# Replacements in a nanobody against a Phocaeicola vulgatus acyltransferase

The starting design is a nanobody that rests against loops of an acyltransferase from Phocaeicola vulgatus. Its CDR3 loop makes most of the contacts, helped by CDR1 and a framework salt bridge. All structures and binding effects here are computed predictions, not measurements.

Target sequence: MYKLNSSHNKIVIGDNCNLKCTNTIFIQGDCNTIVIGQNVIFDQNVQLVLSEGTKVEIGDDCIFADGVKIRTSDQHSIFNKGKKINRGRDVIIGKHVWLGASSVIMKGVNIGNGSIVGMCSLVTKNIPSNCVVAGIPSQIVKEDIYWEK

Starting nanobody: QVQLVESGGGSVQAGGSLRLSCAASGSTDLLSAYGWFRQAPGKEREGVAALLIRDGSTYYADSVKGRFTVSLDNAKNTVYLQMNSLKPEDTALYYCAAVDLNPKEPLDEYEYEYWGQGTQVTVSA

The predicted pose of the binder on its target:
Amino acid sequence: MYKLNSSHNKIVIGDNCNLKCTNTIFIQGDCNTIVIGQNVIFDQNVQLVLSEGTKVEIGDDCIFADGVKIRTSDQHSIFNKGKKINRGRDVIIGKHVWLGASSVIMKGVNIGNGSIVGMCSLVTKNIPSNCVVAGIPSQIVKEDIYWEK
Amino acid sequence: QVQLVESGGGSVQAGGSLRLSCAASGSTDLLSAYGWFRQAPGKEREGVAALLIRDGSTYYADSVKGRFTVSLDNAKNTVYLQMNSLKPEDTALYYCAAVDLNPKEPLDEYEYEYWGQGTQVTVSA
Repeated sequence: MYKLNSSHNKIVIGDNCNLKCTNTIFIQGDCNTIVIGQNVIFDQNVQLVLSEGTKVEIGDDCIFADGVKIRTSDQHSIFNKGKKINRGRDVIIGKHVWLGASSVIMKGVNIGNGSIVGMCSLVTKNIPSNCVVAGIPSQIVKEDIYWEK
Repeated sequence: QVQLVESGGGSVQAGGSLRLSCAASGSTDLLSAYGWFRQAPGKEREGVAALLIRDGSTYYADSVKGRFTVSLDNAKNTVYLQMNSLKPEDTALYYCAAVDLNPKEPLDEYEYEYWGQGTQVTVSA
């Protein structure tokens, strides 16, 4: 089920995707964008939460396993000396990325093409291409890899 | 981490030009953006120019549009600020900044994680 709470938001989905019905897209506020490429698979209970005019971009041939979560914002403001310090940030997922079950991708993260995020990992930093990361917070555990569906 | 070192500041007459450089070192491969900020005495630090690395997009404060240009030499991990038609109100300590995670507001100082020590620019009337 996909729920939109405002206007001027966009969801673009490429061909040949399998986005199972138990997945959730929550968009709060205006001008948020989701772009999903071709041949993308979401398993069960994938959650995308956007706010603050941000973007989630997902490249072709990605697999998101059960319970993957992506958030582009903290949803509530934090102020220091009267200035907001925790703005939302876009999340960009490359092509052929495998997100393991229950992994969490935090605001502002870029994930390079071909990379794998291990089960139950928390991703708070950018991930280069063609590597495996795992842990809380995630760290590179293997480089120069490739994987097949 | 990332270290940023600014250079190129100095004194110049109004109408003149200066080029600031910022050399980045350390874990620079995954940076998303560079920014230039400035702080005049008694004022808050403000965004001047920024560059997003992924697509090369640039952003400028209204007060410097058409006069300042930000650019990046990827091979040298060096970002530049070309400042033309300088005015006395451009006098400030100029800082280079960088960040790993995608900034949504590239001219907002709270988007940035890494900061240089600053280089002084003084523009006399």

Numbering runs sequentially along each chain, not by an antibody scheme. Each variant is compared with the parent sequence, the best design so far.

## L30Y + L101M

Q: Binder L30 in CDR1 lies against target N126 and P128, and binder L101 in CDR3 against target R89, G108 and V109. What would you anticipate from L30Y + L101M?

A: A large decline in predicted binding, with no reliable placement of the nanobody. One or both sites may prefer leucine's shape.

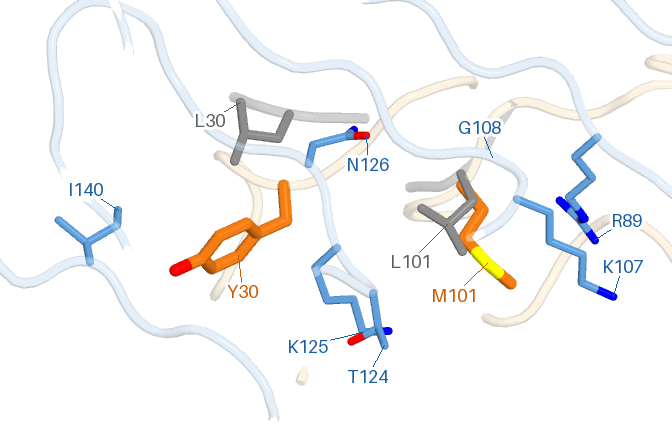
L30Y and L101M near target R89, G108 and N126, with old side chains gray, new ones orange and target residues blue. Each close-up shows one of several predicted models, with close polar atoms joined by dashes; the text counts only contacts that most of the models share.

## L30R + D100H

Q: Binder L30 and D100 both hydrogen-bond through their backbones to target N126. Does L30R + D100H weaken or strengthen the association?

A: It is predicted to weaken it. Both backbone bonds persist and H100 meets target K125, but R30 lacks leucine's packing against target N126 and P128. Losing that packing, or the negative charge near K125, may be responsible.

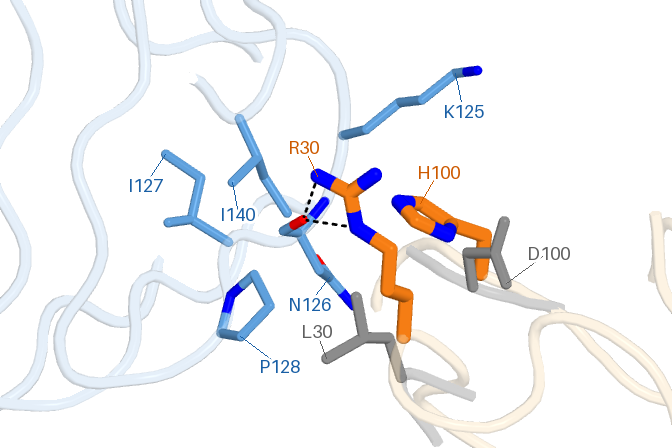
L30R and D100H beside target K125, N126 and P128.

## S32W + K104R

Q: Binder S32 hydrogen-bonds to target N110, while binder K104 touches target G53 and T54 and forms a salt bridge with D90. Is S32W + K104R bad news for binding?

A: Yes, predicted binding suffers greatly, and the pose is uncertain. Arginine preserves the charge, so added bulk at either site is a plausible cause.

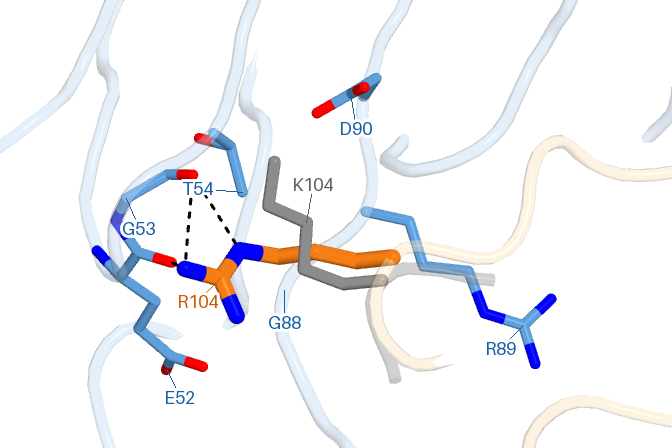
K104R near target G53, T54 and D90.

## L30Y + D108R

Q: Binder L30 leans on target P128, and binder D108 forms a salt bridge with target R87. Is L30Y + D108R worth pursuing?

A: No, it is expected to bind worse. No dependable pose emerges, but R108 could repel target R87, and tyrosine may fit poorly.

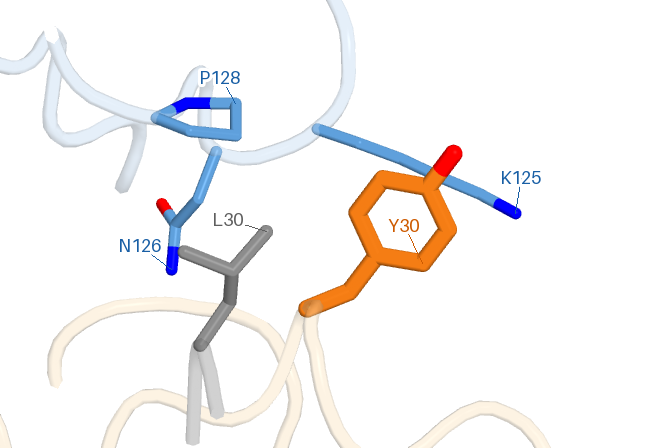
L30Y beside target K125, N126 and P128.

## L30R + N102F

Q: Binder L30 contacts target N126 and P128, while binder N102 hydrogen-bonds with target R89, D90, G108 and N110. Would L30R + N102F bind better or worse than the parent sequence?

A: Far worse, by prediction, with no clear docking position. Phenylalanine cannot make asparagine's side-chain hydrogen bonds, which probably adds to any cost of losing the leucine.

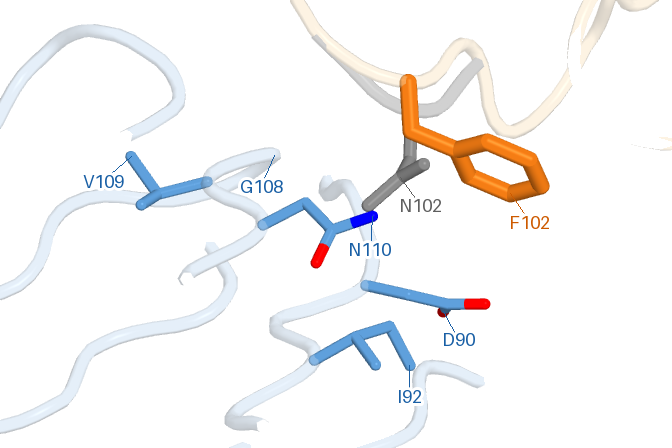
N102F among target D90, G108 and N110.

## R54H + Y110F

Q: Binder R54 in CDR2 grazes target E57 and I92, and binder Y110 rests on target K83 and I85. Does the nanobody attach better after R54H + Y110F?

A: No, modelled binding is about as before, and the parent sequence stays. H54 settles against target I92, while F110 keeps only target K83. Binder E44 loses its salt bridge to target K83 as binder E111 gains one to target R87, so gains and losses may cancel.

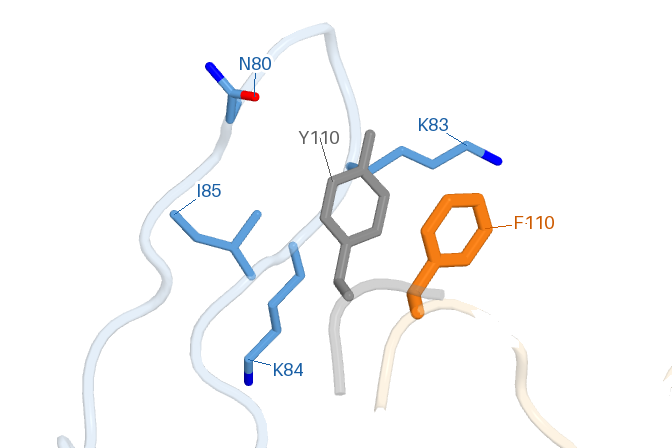
Y110F near target N80, K83 and I85.

## L30Y + S32L

Q: In the binder's CDR1, L30 touches target N126 and P128, and S32 hydrogen-bonds to target N110. What would you expect from L30Y + S32L?

A: A steep decline in predicted binding, leaving the contacts unresolved. Larger side chains may crowd this spot, and leucine lacks serine's hydroxyl.

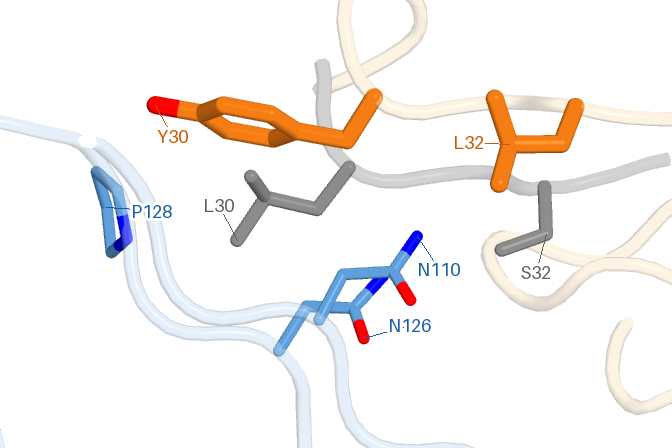
L30Y and S32L near target N110, N126 and P128.

## D29N + V99I

Q: Binder D29 has no lasting target contact, and binder V99 only brushes target R89. Does D29N + V99I weaken or strengthen the association?

A: It strengthens the predicted association and becomes the parent sequence. N29 just reaches target P128, and I99 still only brushes R89. Elsewhere, binder S32 gains a hydrogen bond to target N126, and binder D100 and L101 gain packing against target K125. Binder L101 loses its backbone bond to target R89, and binder E111 its packing against target R87. The benefit may come indirectly from loop positioning, and neither replacement can be credited alone.

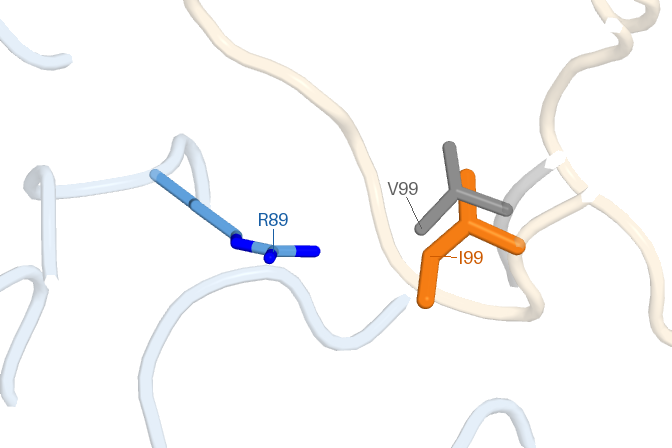
V99I beside target R89.

## D100S + L101W

Q: Binder D100 now forms a salt bridge with target K125, and binder L101 nestles among target R89, G108, V109 and K125. Is D100S + L101W bad news?

A: Yes, computed binding falls sharply, with no trustworthy pose. Serine gives up the charge pairing, and tryptophan may be too large for leucine's niche.

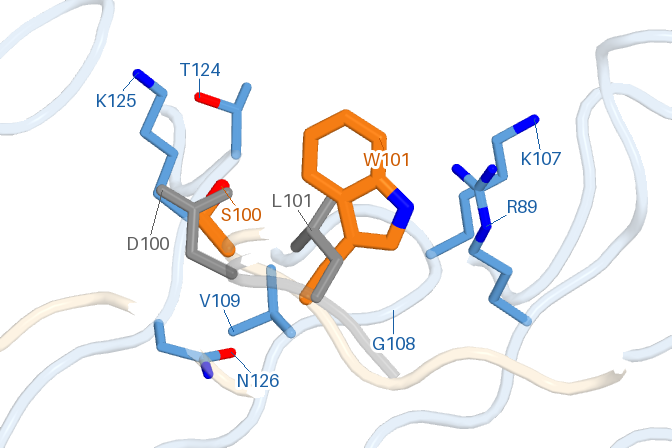
D100S and L101W near target R89, V109 and K125.

## R54H + N102P

Q: Binder R54 lightly touches target E57 and I92, while binder N102 hydrogen-bonds to the target backbone at D90 and G108. Is R54H + N102P worth pursuing?

A: No, it is predicted to bind far worse and cannot be placed reliably. R54H was tolerated alongside Y110F, so suspicion falls on proline, which lacks both the side-chain amide and a backbone NH.

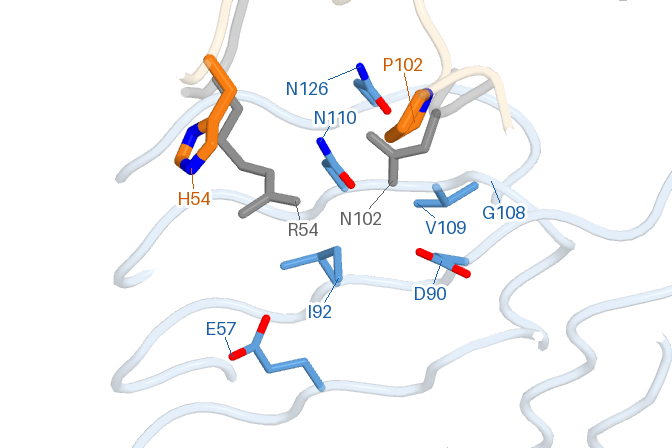
R54H and N102P near target E57, D90, I92 and G108.

## L101E + Y110S

Q: Binder L101 contacts target R89, G108, V109 and K125, while binder Y110 meets target N80, K83 and I85. Would L101E + Y110S bind better or worse than the parent sequence?

A: Far worse in the prediction, and the arrangement is unclear. Despite nearby positive charges, position 101 may need nonpolar packing, and serine cannot cover the surface an aromatic ring does.

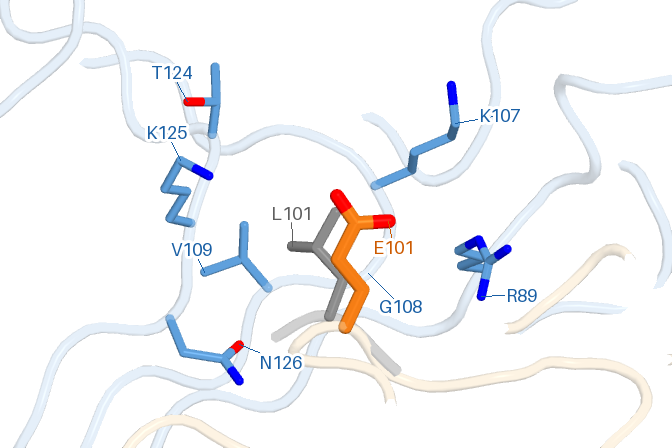
L101E among target R89, G108, V109 and K125.

## I99L + N102G

Q: Binder I99 skims target R89, and binder N102 bonds to the backbone of target D90 and G108. Does the nanobody attach better after I99L + N102G?

A: No, it is expected to attach much less well, with no settled pose. Glycine removes the amide side chain and may loosen CDR3, though I99L could contribute.

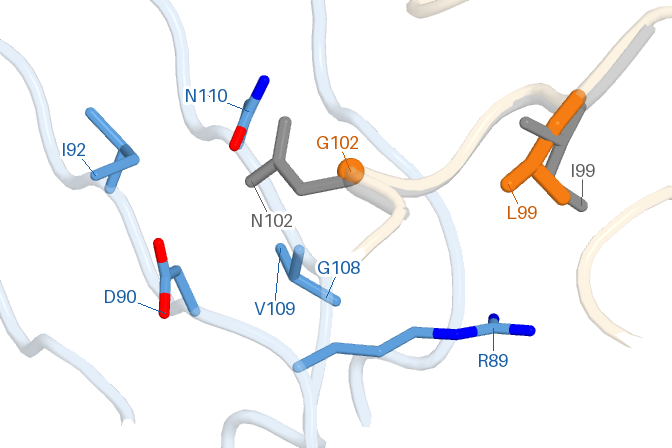
I99L and N102G near target R89, D90 and G108.

## D100G + Y114W

Q: Binder D100 pairs with target K125 and hydrogen-bonds to N126, whereas binder Y114 has no consistent contact. What would you anticipate from D100G + Y114W?

A: A decline in predicted binding. G100 keeps a backbone bond to target N126 but loses K125, and W114 finds no steady partner. Binder K104 also loses its salt bridge to target D90. The missing charge pairs are a likely cause.

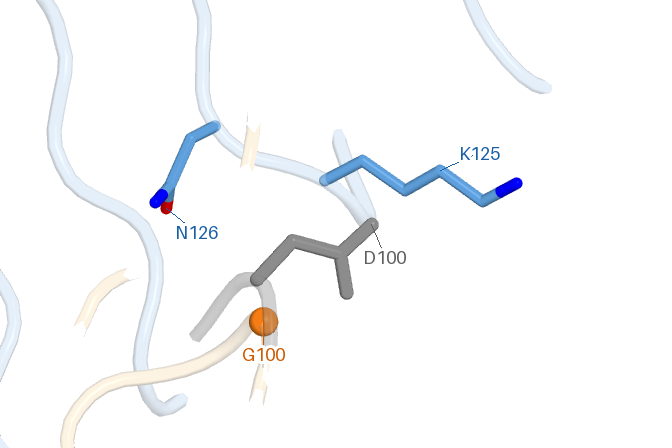
D100G beside target K125 and N126.

## L30S + E105D

Q: Binder L30 sits against target N126 and P128, and binder E105 against target R87. Does L30S + E105D weaken or strengthen the association?

A: It weakens the modelled association. D105 still touches target R87, while S30 retains only the backbone bond to target N126, suggesting that leucine's nonpolar surface matters.

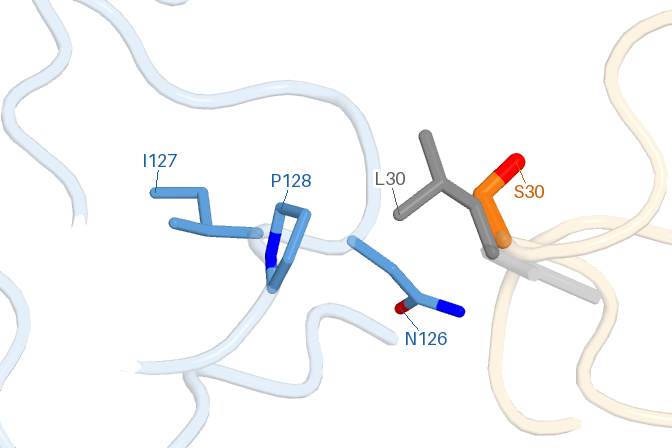
L30S near target N126, I127 and P128.

## N102M + E111R

Q: Binder N102 hydrogen-bonds to target D90 and G108, and binder E111 forms a salt bridge with target R89. Is N102M + E111R bad news?

A: Yes, predicted binding suffers badly, and no convincing pose appears. Methionine cannot reproduce the amide's hydrogen bonds, and R111 probably repels target R89.

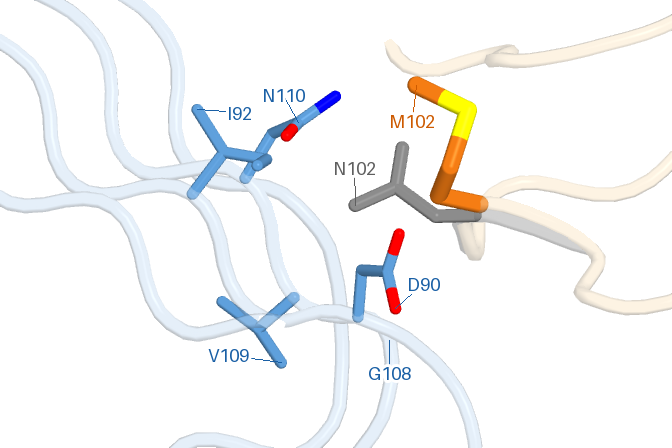
N102M, laid onto the earlier design's pose, near target D90, G108 and N110.

## P103V + K104Q

Q: Binder P103 makes no sustained contact, while binder K104 bonds to the backbone of target G53 and pairs with D90. Is P103V + K104Q worth pursuing?

A: Yes, it is predicted to bind better, and both replacements are kept. V103 grazes target R89. Q104 lies against target R87 and R89 and hydrogen-bonds to D90's side chain and backbone, while binder N102 regains a backbone bond to target R89. Neutral glutamine may suit these arginines better than lysine does, though removing proline could also let the loop adjust.

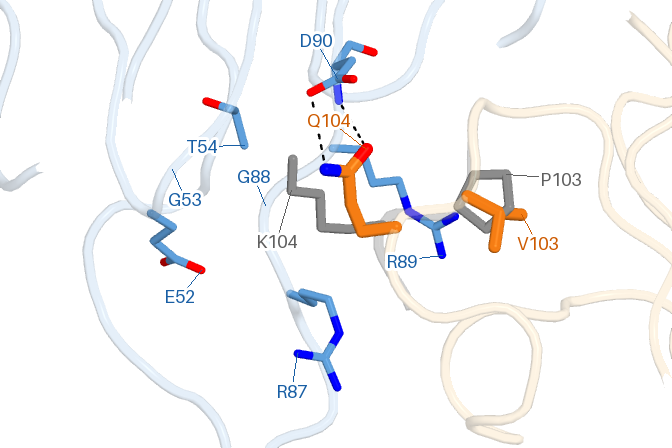
P103V and K104Q near target R87, R89 and D90.

## What this target wants from a binder

The best design carries D29N + V99I + P103V + K104Q. It is predicted to bind far better than the start, with moderate confidence in the modelled interface.

Final nanobody: QVQLVESGGGSVQAGGSLRLSCAASGSTNLLSAYGWFRQAPGKEREGVAALLIRDGSTYYADSVKGRFTVSLDNAKNTVYLQMNSLKPEDTALYYCAAIDLNVQEPLDEYEYEYWGQGTQVTVSA

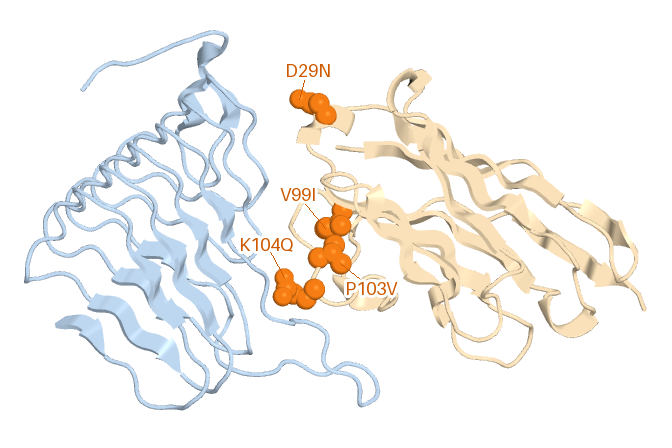
The final complex, with the target pale blue, the binder pale orange and side chains that differ from the start as orange spheres.

The predictions favor an acidic CDR3 facing the target's basic loops: binder D100 and E113 pair with target K125, binder D108 with target R87, and binder E111 with target R87 and R89. They favor leucines at binder positions 30 and 101 for packing, amides at 102 and 104 for hydrogen bonds around target D90, and a small polar residue at 32. An aromatic ring at binder position 110 appears useful against target K83.

The predictions argue against removing or reversing the charges of binder D100, D108 and E111, enlarging S32, or replacing L30, L101 or N102. Because every variant changes a pair of residues, these single-position preferences remain inferences.